Researcher: The target is a DUF3958 family protein from Carnobacterium: MINKTVEEATYELRQITEQLDDNRRAFTEHYRKKDDVSVIFQEVTQSFHEDKEIWKEGEMRYKSDSIFDEVSSCQSKFWNQYEDDLDELEREHSDLYQKETDLMTEKKELLEKETTK

The starting minibinder is: MPPPPLTDDELREEADIEQREKLVVTQMAIDLFTGNGGLDVDAILAAWRRRRRIRRRFRRRLAR

Computed backbone of the complex, before any changes:
Amino acid sequence: MINKTVEEATYELRQITEQLDDNRRAFTEHYRKKDDVSVIFQEVTQSFHEDKEIWKEGEMRYKSDSIFDEVSSCQSKFWNQYEDDLDELEREHSDLYQKETDLMTEKKELLEKETTK
Amino acid sequence: MPPPPLTDDELREEADIEQREKLVVTQMAIDLFTGNGGLDVDAILAAWRRRRRIRRRFRRRLAR
Repeated sequence: MINKTVEEATYELRQITEQLDDNRRAFTEHYRKKDDVSVIFQEVTQSFHEDKEIWKEGEMRYKSDSIFDEVSSCQSKFWNQYEDDLDELEREHSDLYQKETDLMTEKKELLEKETTK
Repeated sequence: MPPPPLTDDELREEADIEQREKLVVTQMAIDLFTGNGGLDVDAILAAWRRRRRIRRRFRRRLAR
């Protein structure tokens, strides 16, 4: 808006603050879920290491190695998607922070005009 | 009066099932993260750990 009022800028700042709060909560939930998944992945990976110590060769070793490859591929694909999702949250934060900064500057300028007449 | 011991074929089948369950548990964790599944992480871990302990004797019997 070319002729934004102080009230309009204040309202928009409250909306941006709420979006920044939502973004912060999304980061927290993303990290919390990652911790949960990591524990399960570590337990499964450790079980392959334990089984490799028991089955050093033969059919059971071959089958275990084959399934380990499938599990490792699934885990790697998951971590790649996790990092992409995290990058998106970081981009959203940067965009919201920049918009907040611009609005704060605009509000300050609007307040100065109101007080100087 | 313990139950009859498993045959070698039954032990191999149990070991095969357990190895494939690792992929299932991995996928359950991924599903929990990406969706609103009804499974609890603590419940998944408790069930997994219990099955690993029960089958430890079977894995050792297959070792050479």

Modeller: All structures and effects on binding here are a model's predictions, presumably reasonable but not measured.

Researcher: The first round gives the binder valine in place of Asp16, serine in place of Lys22, isoleucine in place of Leu45 and aspartate in place of Ala63. Asp16 and Lys22, on its first helix, pair with the target's Lys63 and Asp51; Leu45 and Ala63, on its second, touch Ile40 and Ile54. Would this bind less well?

Modeller: Yes, far less well, by prediction. Both charge pairs vanish and Asp63 finds no steady partner, though no single change can be blamed.

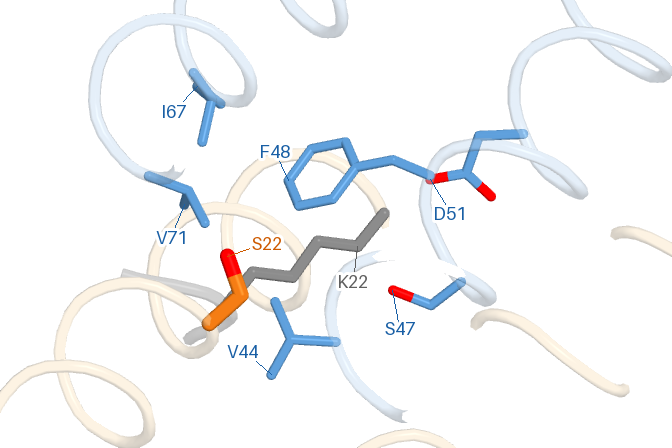
Serine in place of Lys22 near the target's Ser47, Phe48 and Asp51, with old side chains gray, new orange and target residues blue. Throughout, dashed lines are the polar contacts of just the one model drawn; only those that persist from model to model count as bonds in the text.

Researcher: Next come tyrosine in place of Ala29, isoleucine in place of Val41, serine in place of Arg52 and phenylalanine in place of Leu62. Ala29 and Val41 touch the target's Ile40, Arg52 pairs with Glu50 and Asp51, and Leu62 grazes Trp55. Does binding rise, fall or hold?

Modeller: Predicted binding falls sharply, with no reliable placement. Crowding at Ile40 and lost charge pairing are both plausible causes.

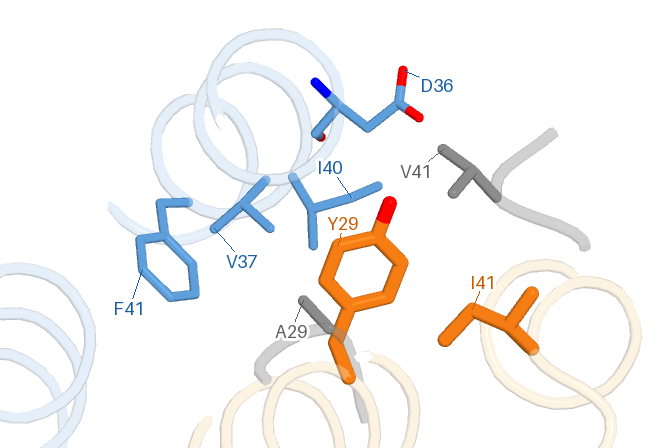
Tyrosine in place of Ala29 and isoleucine in place of Val41, by the target's Val37, Ile40 and Phe41.

Researcher: Would phenylalanine in place of both Arg20 and Thr26, isoleucine in place of Phe33 and valine in place of Leu62 help or hurt? Arg20 brushes the target's Ile67, Thr26 meets Phe41 and Val71, and Phe33 nestles among His30, Val37, Phe78 and Tyr82.

Modeller: They are expected to hurt badly, leaving the complex uncertain. Isoleucine may suit that largely aromatic pocket poorly.

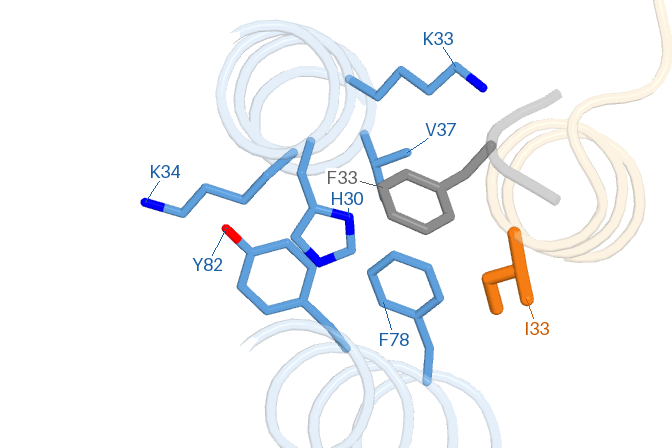
Isoleucine in place of Phe33, laid onto the earlier pose, among the target's His30, Phe78 and Tyr82.

Researcher: Does methionine in place of both Gln19 and Phe33 disrupt association? Gln19 hydrogen-bonds to the target's Asp51 and Ser64, and Phe33 occupies that pocket.

Modeller: Yes, modelled association weakens. Met19 trades hydrogen bonds for packing, while Met33 loses the target's Val37 and a backbone bond to Lys33. A flexible chain may fill the pocket less well than a ring.

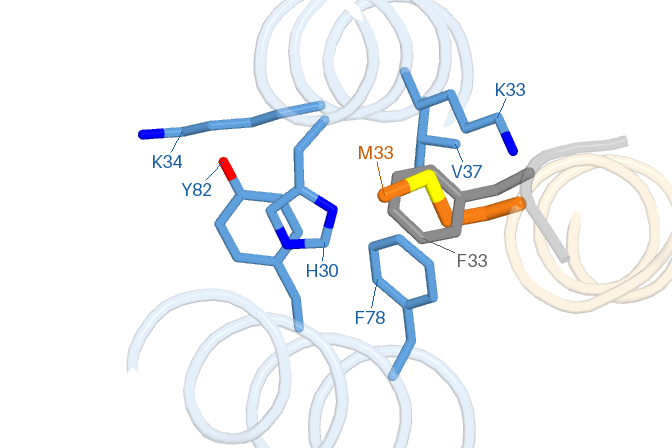
Methionine in place of Phe33, beside the target's Val37, Phe78 and Tyr82.

Researcher: Take serine in place of Gln19, histidine in place of Arg20, arginine in place of Leu23 and glutamate in place of Val25. Leu23 rests on the target's Glu70 and Val71, and Val25 on Val44. Would binding be weaker?

Modeller: Much weaker, the model suggests, and it cannot place the binder confidently. Charges against those valines are probably costly to bury.

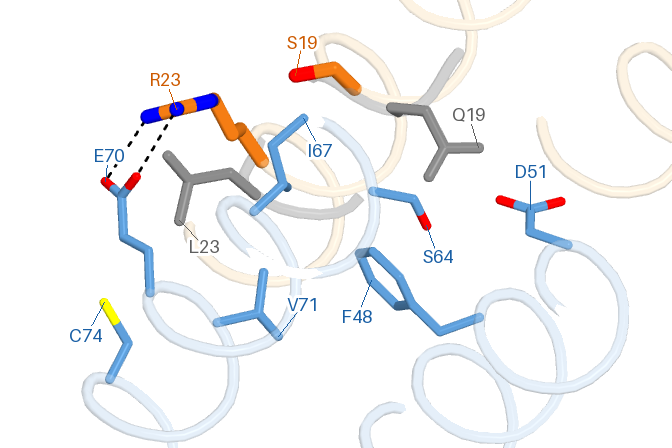
Serine in place of Gln19 and arginine in place of Leu23, near the target's Ser64, Glu70 and Val71.

Researcher: What happens to binding with glycine in place of Asp16, serine in place of Thr26, alanine in place of Phe33 and tyrosine in place of Leu62? These positions meet the target's Lys63, Phe41, Phe78 and Trp55, respectively.

Modeller: Computed binding drops steeply. Ser26 hydrogen-bonds to the target's Gln75, but the Lys63 pairing goes and Ala33 reaches only Lys33 and Phe78. The smaller side chains likely leave gaps.

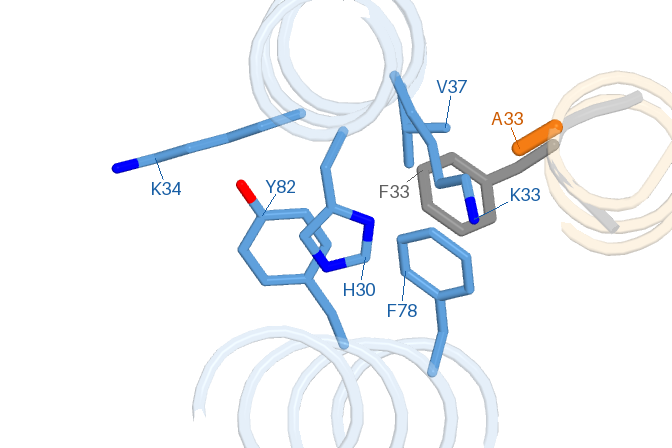
Alanine in place of Phe33, facing the target's Lys33, Phe78 and Tyr82.

Researcher: Consider glutamate in place of both Asp16 and Leu62, arginine in place of Lys22 and glutamine in place of Ile30. Ile30 lies against the target's Phe41, Cys74 and Phe78. Help or hurt?

Modeller: A large predicted loss. The binder docks differently, with Arg22 pairing with the target's Glu70, and Glu16 and Gln30 lacking steady partners. Polar glutamine may be a poor match for Ile30's greasy surroundings.

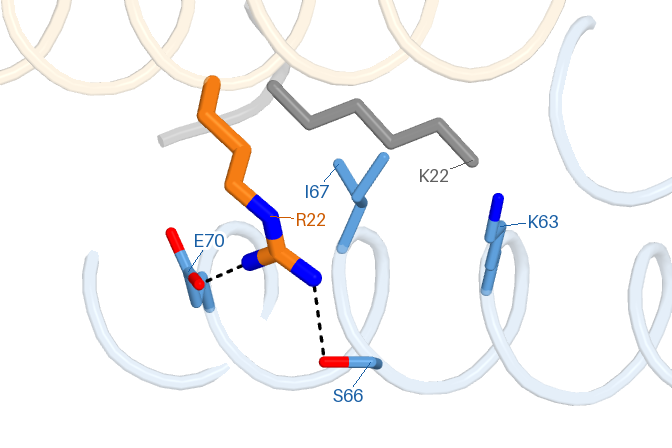
Arginine in place of Lys22 near the target's Ser66, Ile67 and Glu70, with the old binder laid onto the new pose.

Researcher: Do asparagine in place of Lys22 and valine in place of Ala29 disturb association? Besides the target's Asp51, Lys22 contacts Val44, Ser47 and Phe48; Ala29 meets Ile40 and Phe41.

Modeller: Yes, severely, in the prediction. Asn22 still bonds to Ser47 but misses Asp51, perhaps being too short. Val29 exchanges Phe41 for Val37.

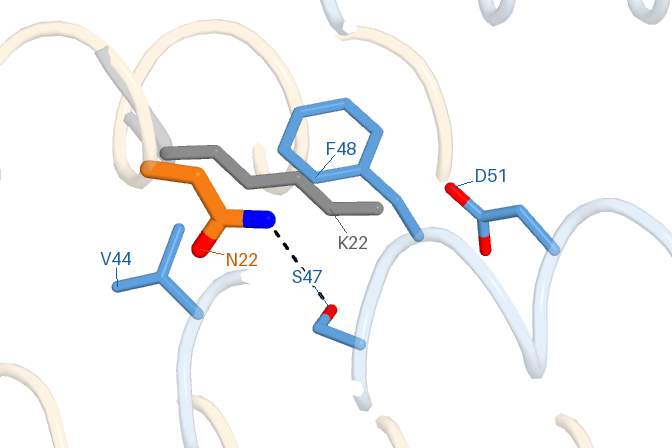
Asparagine in place of Lys22, by the target's Ser47 and Asp51.

Researcher: Would arginine in place of Lys22 with alanine in place of Arg59 bind less well? Both old residues pair with the target's Asp51, and Arg59 also leans on Trp55.

Modeller: Yes, predicted binding is far poorer, with no trustworthy arrangement. Arginine's broad tip may fit badly at 22, although the changes cannot be separated.

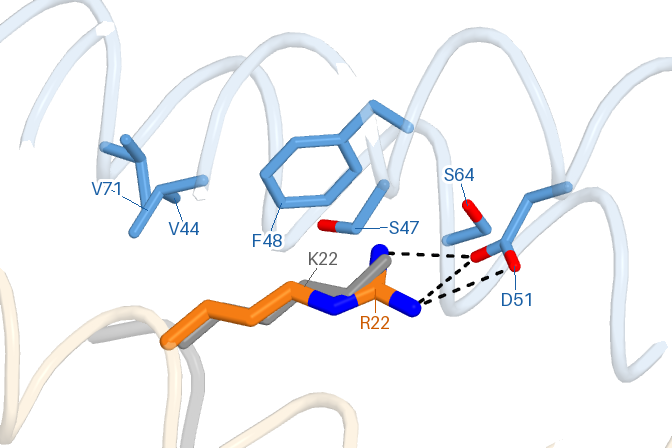
Arginine in place of Lys22, near the target's Phe48 and Asp51.

Researcher: Do glycine in place of Gln19 and alanine in place of Ile30 raise, lower or preserve binding? The old residues touch the target's Ser64 and Phe41, among others.

Modeller: They lower expected binding greatly. Gly19 only skims the target's Ile67, and Ala30 keeps just Phe78. Packing is lost, and glycine may also loosen the helix.

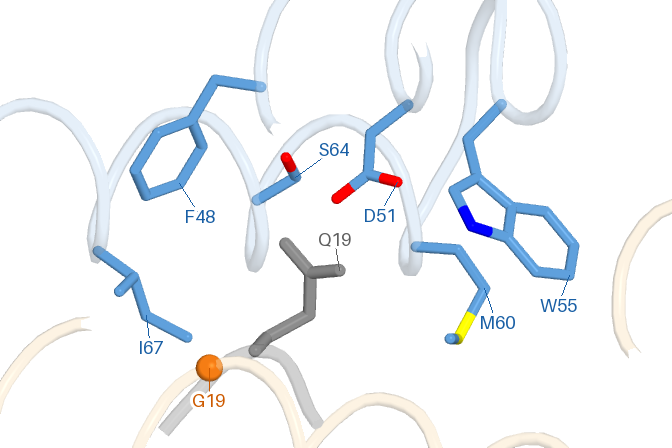
Glycine in place of Gln19, near the target's Asp51, Ser64 and Ile67.

Researcher: How about phenylalanine in place of both Lys22 and Ala63, tyrosine in place of Leu23 and glutamine in place of Phe33? They replace contacts with the target's Asp51, Ile54, Val71 and aromatic pocket.

Modeller: That hurts the modelled interaction greatly, and no convincing complex emerges. Rings may crowd the middle of the first helix while glutamine underfills the pocket.

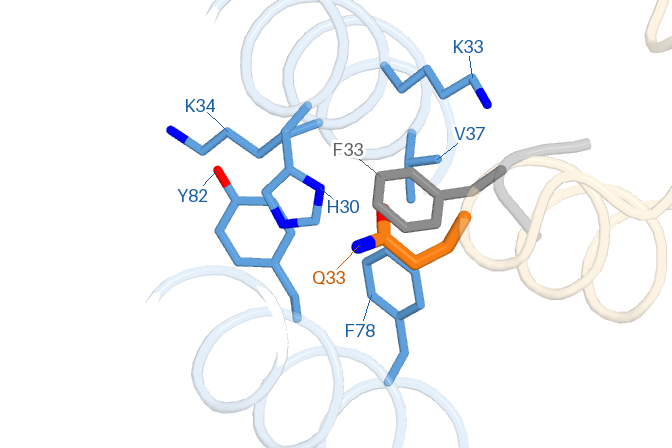
Glutamine in place of Phe33, laid onto the earlier pose, among the target's His30, Phe78 and Tyr82.

Researcher: Do leucine in place of Gln19 and tyrosine in place of Leu32 disrupt association? Gln19 bonds to the target's Asp51 and Ser64; Leu32, also on the first helix, has no steady partner.

Modeller: No, predicted association improves, making this the running best. Leu19 packs against the target's Lys63 and Ser64, while Tyr32 lies on Lys33 and hydrogen-bonds to Arg32 and Asp36. Tyrosine's reach and hydroxyl plausibly suit that charged edge, though either change could be responsible.

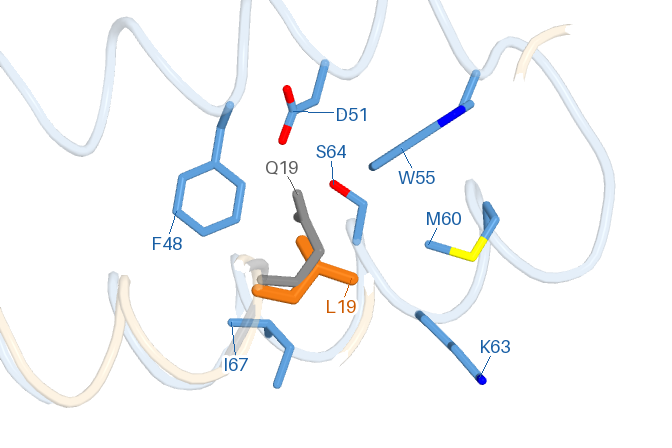
Leucine in place of Gln19, beside the target's Lys63 and Ser64.

Researcher: On that design, try phenylalanine in place of Arg12, tyrosine in place of both Val41 and Ala63, and lysine in place of Leu45. Arg12 grazes the target's Met60, Val41 touches Asp36 and Ile40, and Leu45 covers Val39, Ile40 and Glu43. Is binding weaker than the running best's?

Modeller: Yes, by prediction. Phe12 settles on the target's Trp55 and Met60, but Lys45 scarcely reaches Glu43. Uncovering Val39 may outweigh the gain.

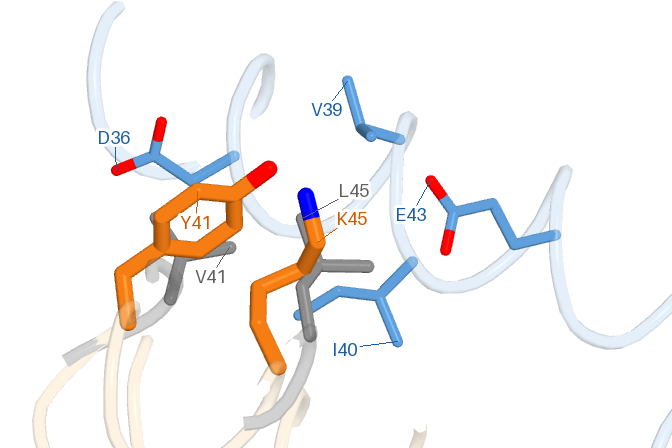
Tyrosine in place of Val41 and lysine in place of Leu45, by the target's Val39, Ile40 and Glu43.

Researcher: Which way does binding go with methionine in place of Lys22, tryptophan in place of Thr26, serine in place of Phe33 and tyrosine in place of Trp48? Thr26 meets the target's Phe41, and Trp48 meets Val44 and Ser47.

Modeller: Far down, as computed, with the docking unresolved. Tryptophan may be too bulky at 26 and serine too small at 33.

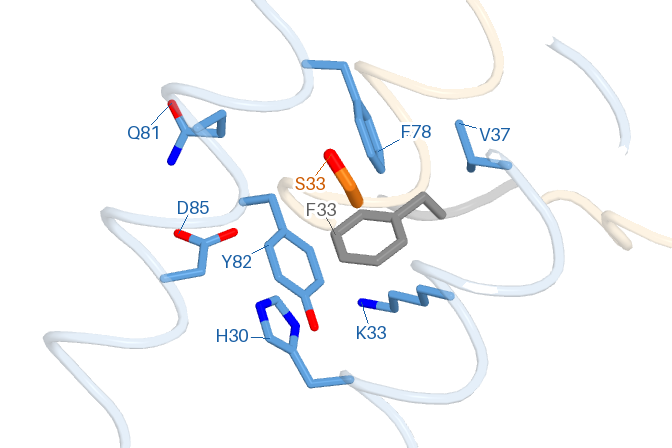
Serine in place of Phe33, near the target's His30, Phe78 and Tyr82.

Researcher: Would alanine in place of Leu19, leucine in place of Ile30, glutamate in place of Tyr32 and tyrosine in place of Leu45 help or hurt? The old residues contact the target's Ser64, Phe41, Asp36 and Val39, respectively.

Modeller: They are predicted to hurt greatly. Glu32 pairs with the target's Lys33 and Tyr45 bonds to Glu43, but all the contacts you list disappear. New polar links apparently cannot offset that.

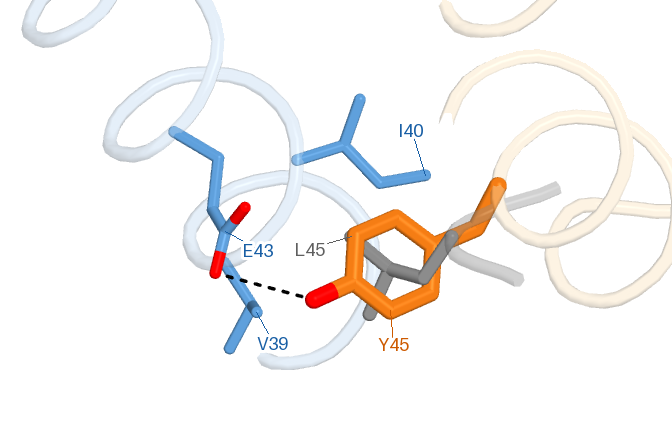
Tyrosine in place of Leu45, by the target's Val39, Ile40 and Glu43.

Researcher: Is association disrupted by aspartate in place of Ala29, leucine in place of both Val41 and Arg59, and isoleucine in place of Leu62? Ala29 and Val41 touch the target's Ile40; Arg59 and Leu62 adjoin Trp55.

Modeller: Yes, modelled association declines. Asp29 puts charge against the target's Val37 and Ile40, probably unfavorably. Leu41 hardly meets Ile40, and the binder's Tyr32 loses its hydrogen bonds.

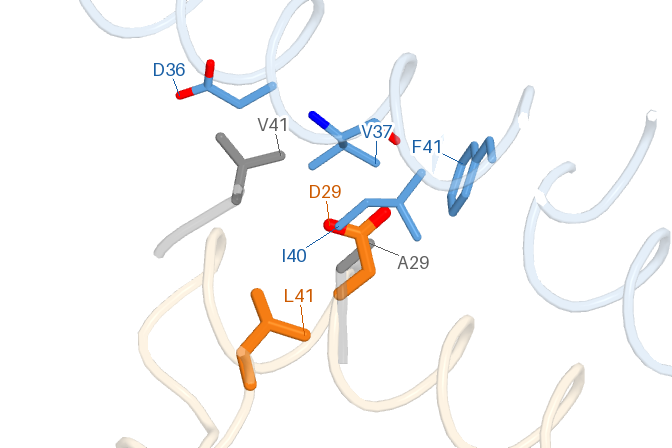
Aspartate in place of Ala29 and leucine in place of Val41, near the target's Val37 and Ile40.

Researcher: Now glutamine in place of Lys22, phenylalanine in place of both Arg55 and Ala63, and valine in place of Arg59. Lys22 and Arg59 pair with the target's Asp51, Arg55 has no steady partner, and Ala63 touches Ile54. Would this bind less well?

Modeller: No, it is predicted to bind better, and is carried forward. Gln22 hydrogen-bonds to the target's Asp51, so that contact apparently needs no charge. Phe55 and Val59 pack against Ile54, which Phe63 only brushes. Covering this hydrophobic residue may help, though no change is tested alone.

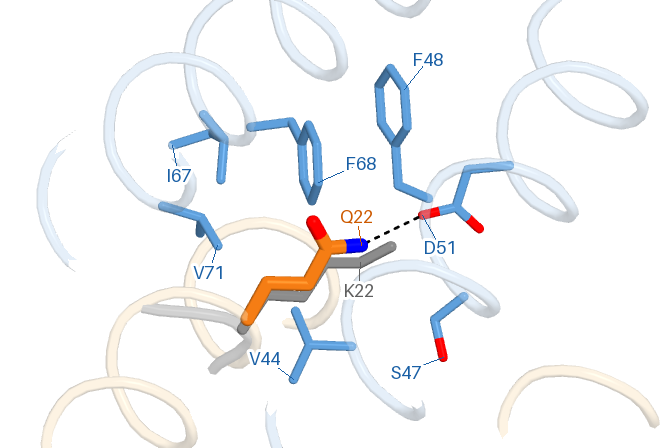
Glutamine in place of Lys22, by the target's Val44, Phe48 and Asp51.

Researcher: Which design is best overall?

Modeller: That one, with a confidently predicted interface. It carries Leu19, Gln22, Tyr32, Phe55, Val59 and Phe63: MPPPPLTDDELREEADIELREQLVVTQMAIDYFTGNGGLDVDAILAAWRRRRRIFRRFVRRLFR

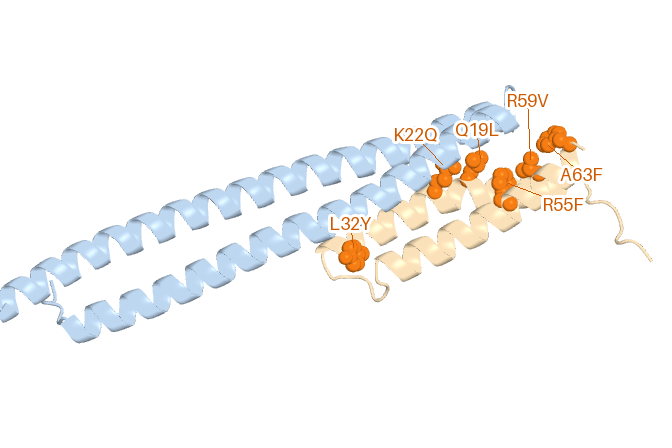
The final complex, target pale blue and binder pale orange, with side chains that differ from the start as orange spheres.

Researcher: What does this target want from a binder?

Modeller: The predictions favor a mostly hydrophobic first helix: Phe33 in the target's pocket of His30, Phe78 and Tyr82, Ile30 against Phe41, Leu19 and Leu23 further along, and compact residues at 25, 26 and 29. Binder polar groups suit the target's charges: Asp16 for Lys63, Gln22 for Asp51, Tyr32 for Asp36, and Arg52 for Glu50 and Asp51. On the second helix, they favor Val41 and Leu45 over the target's Ile40, and Phe55 and Val59 over Ile54.

They disfavor replacing Phe33, shrinking 19 or 30, rings at 26 or 29, and charges against hydrophobic patches. Since changes always come in groups, each preference remains an inference.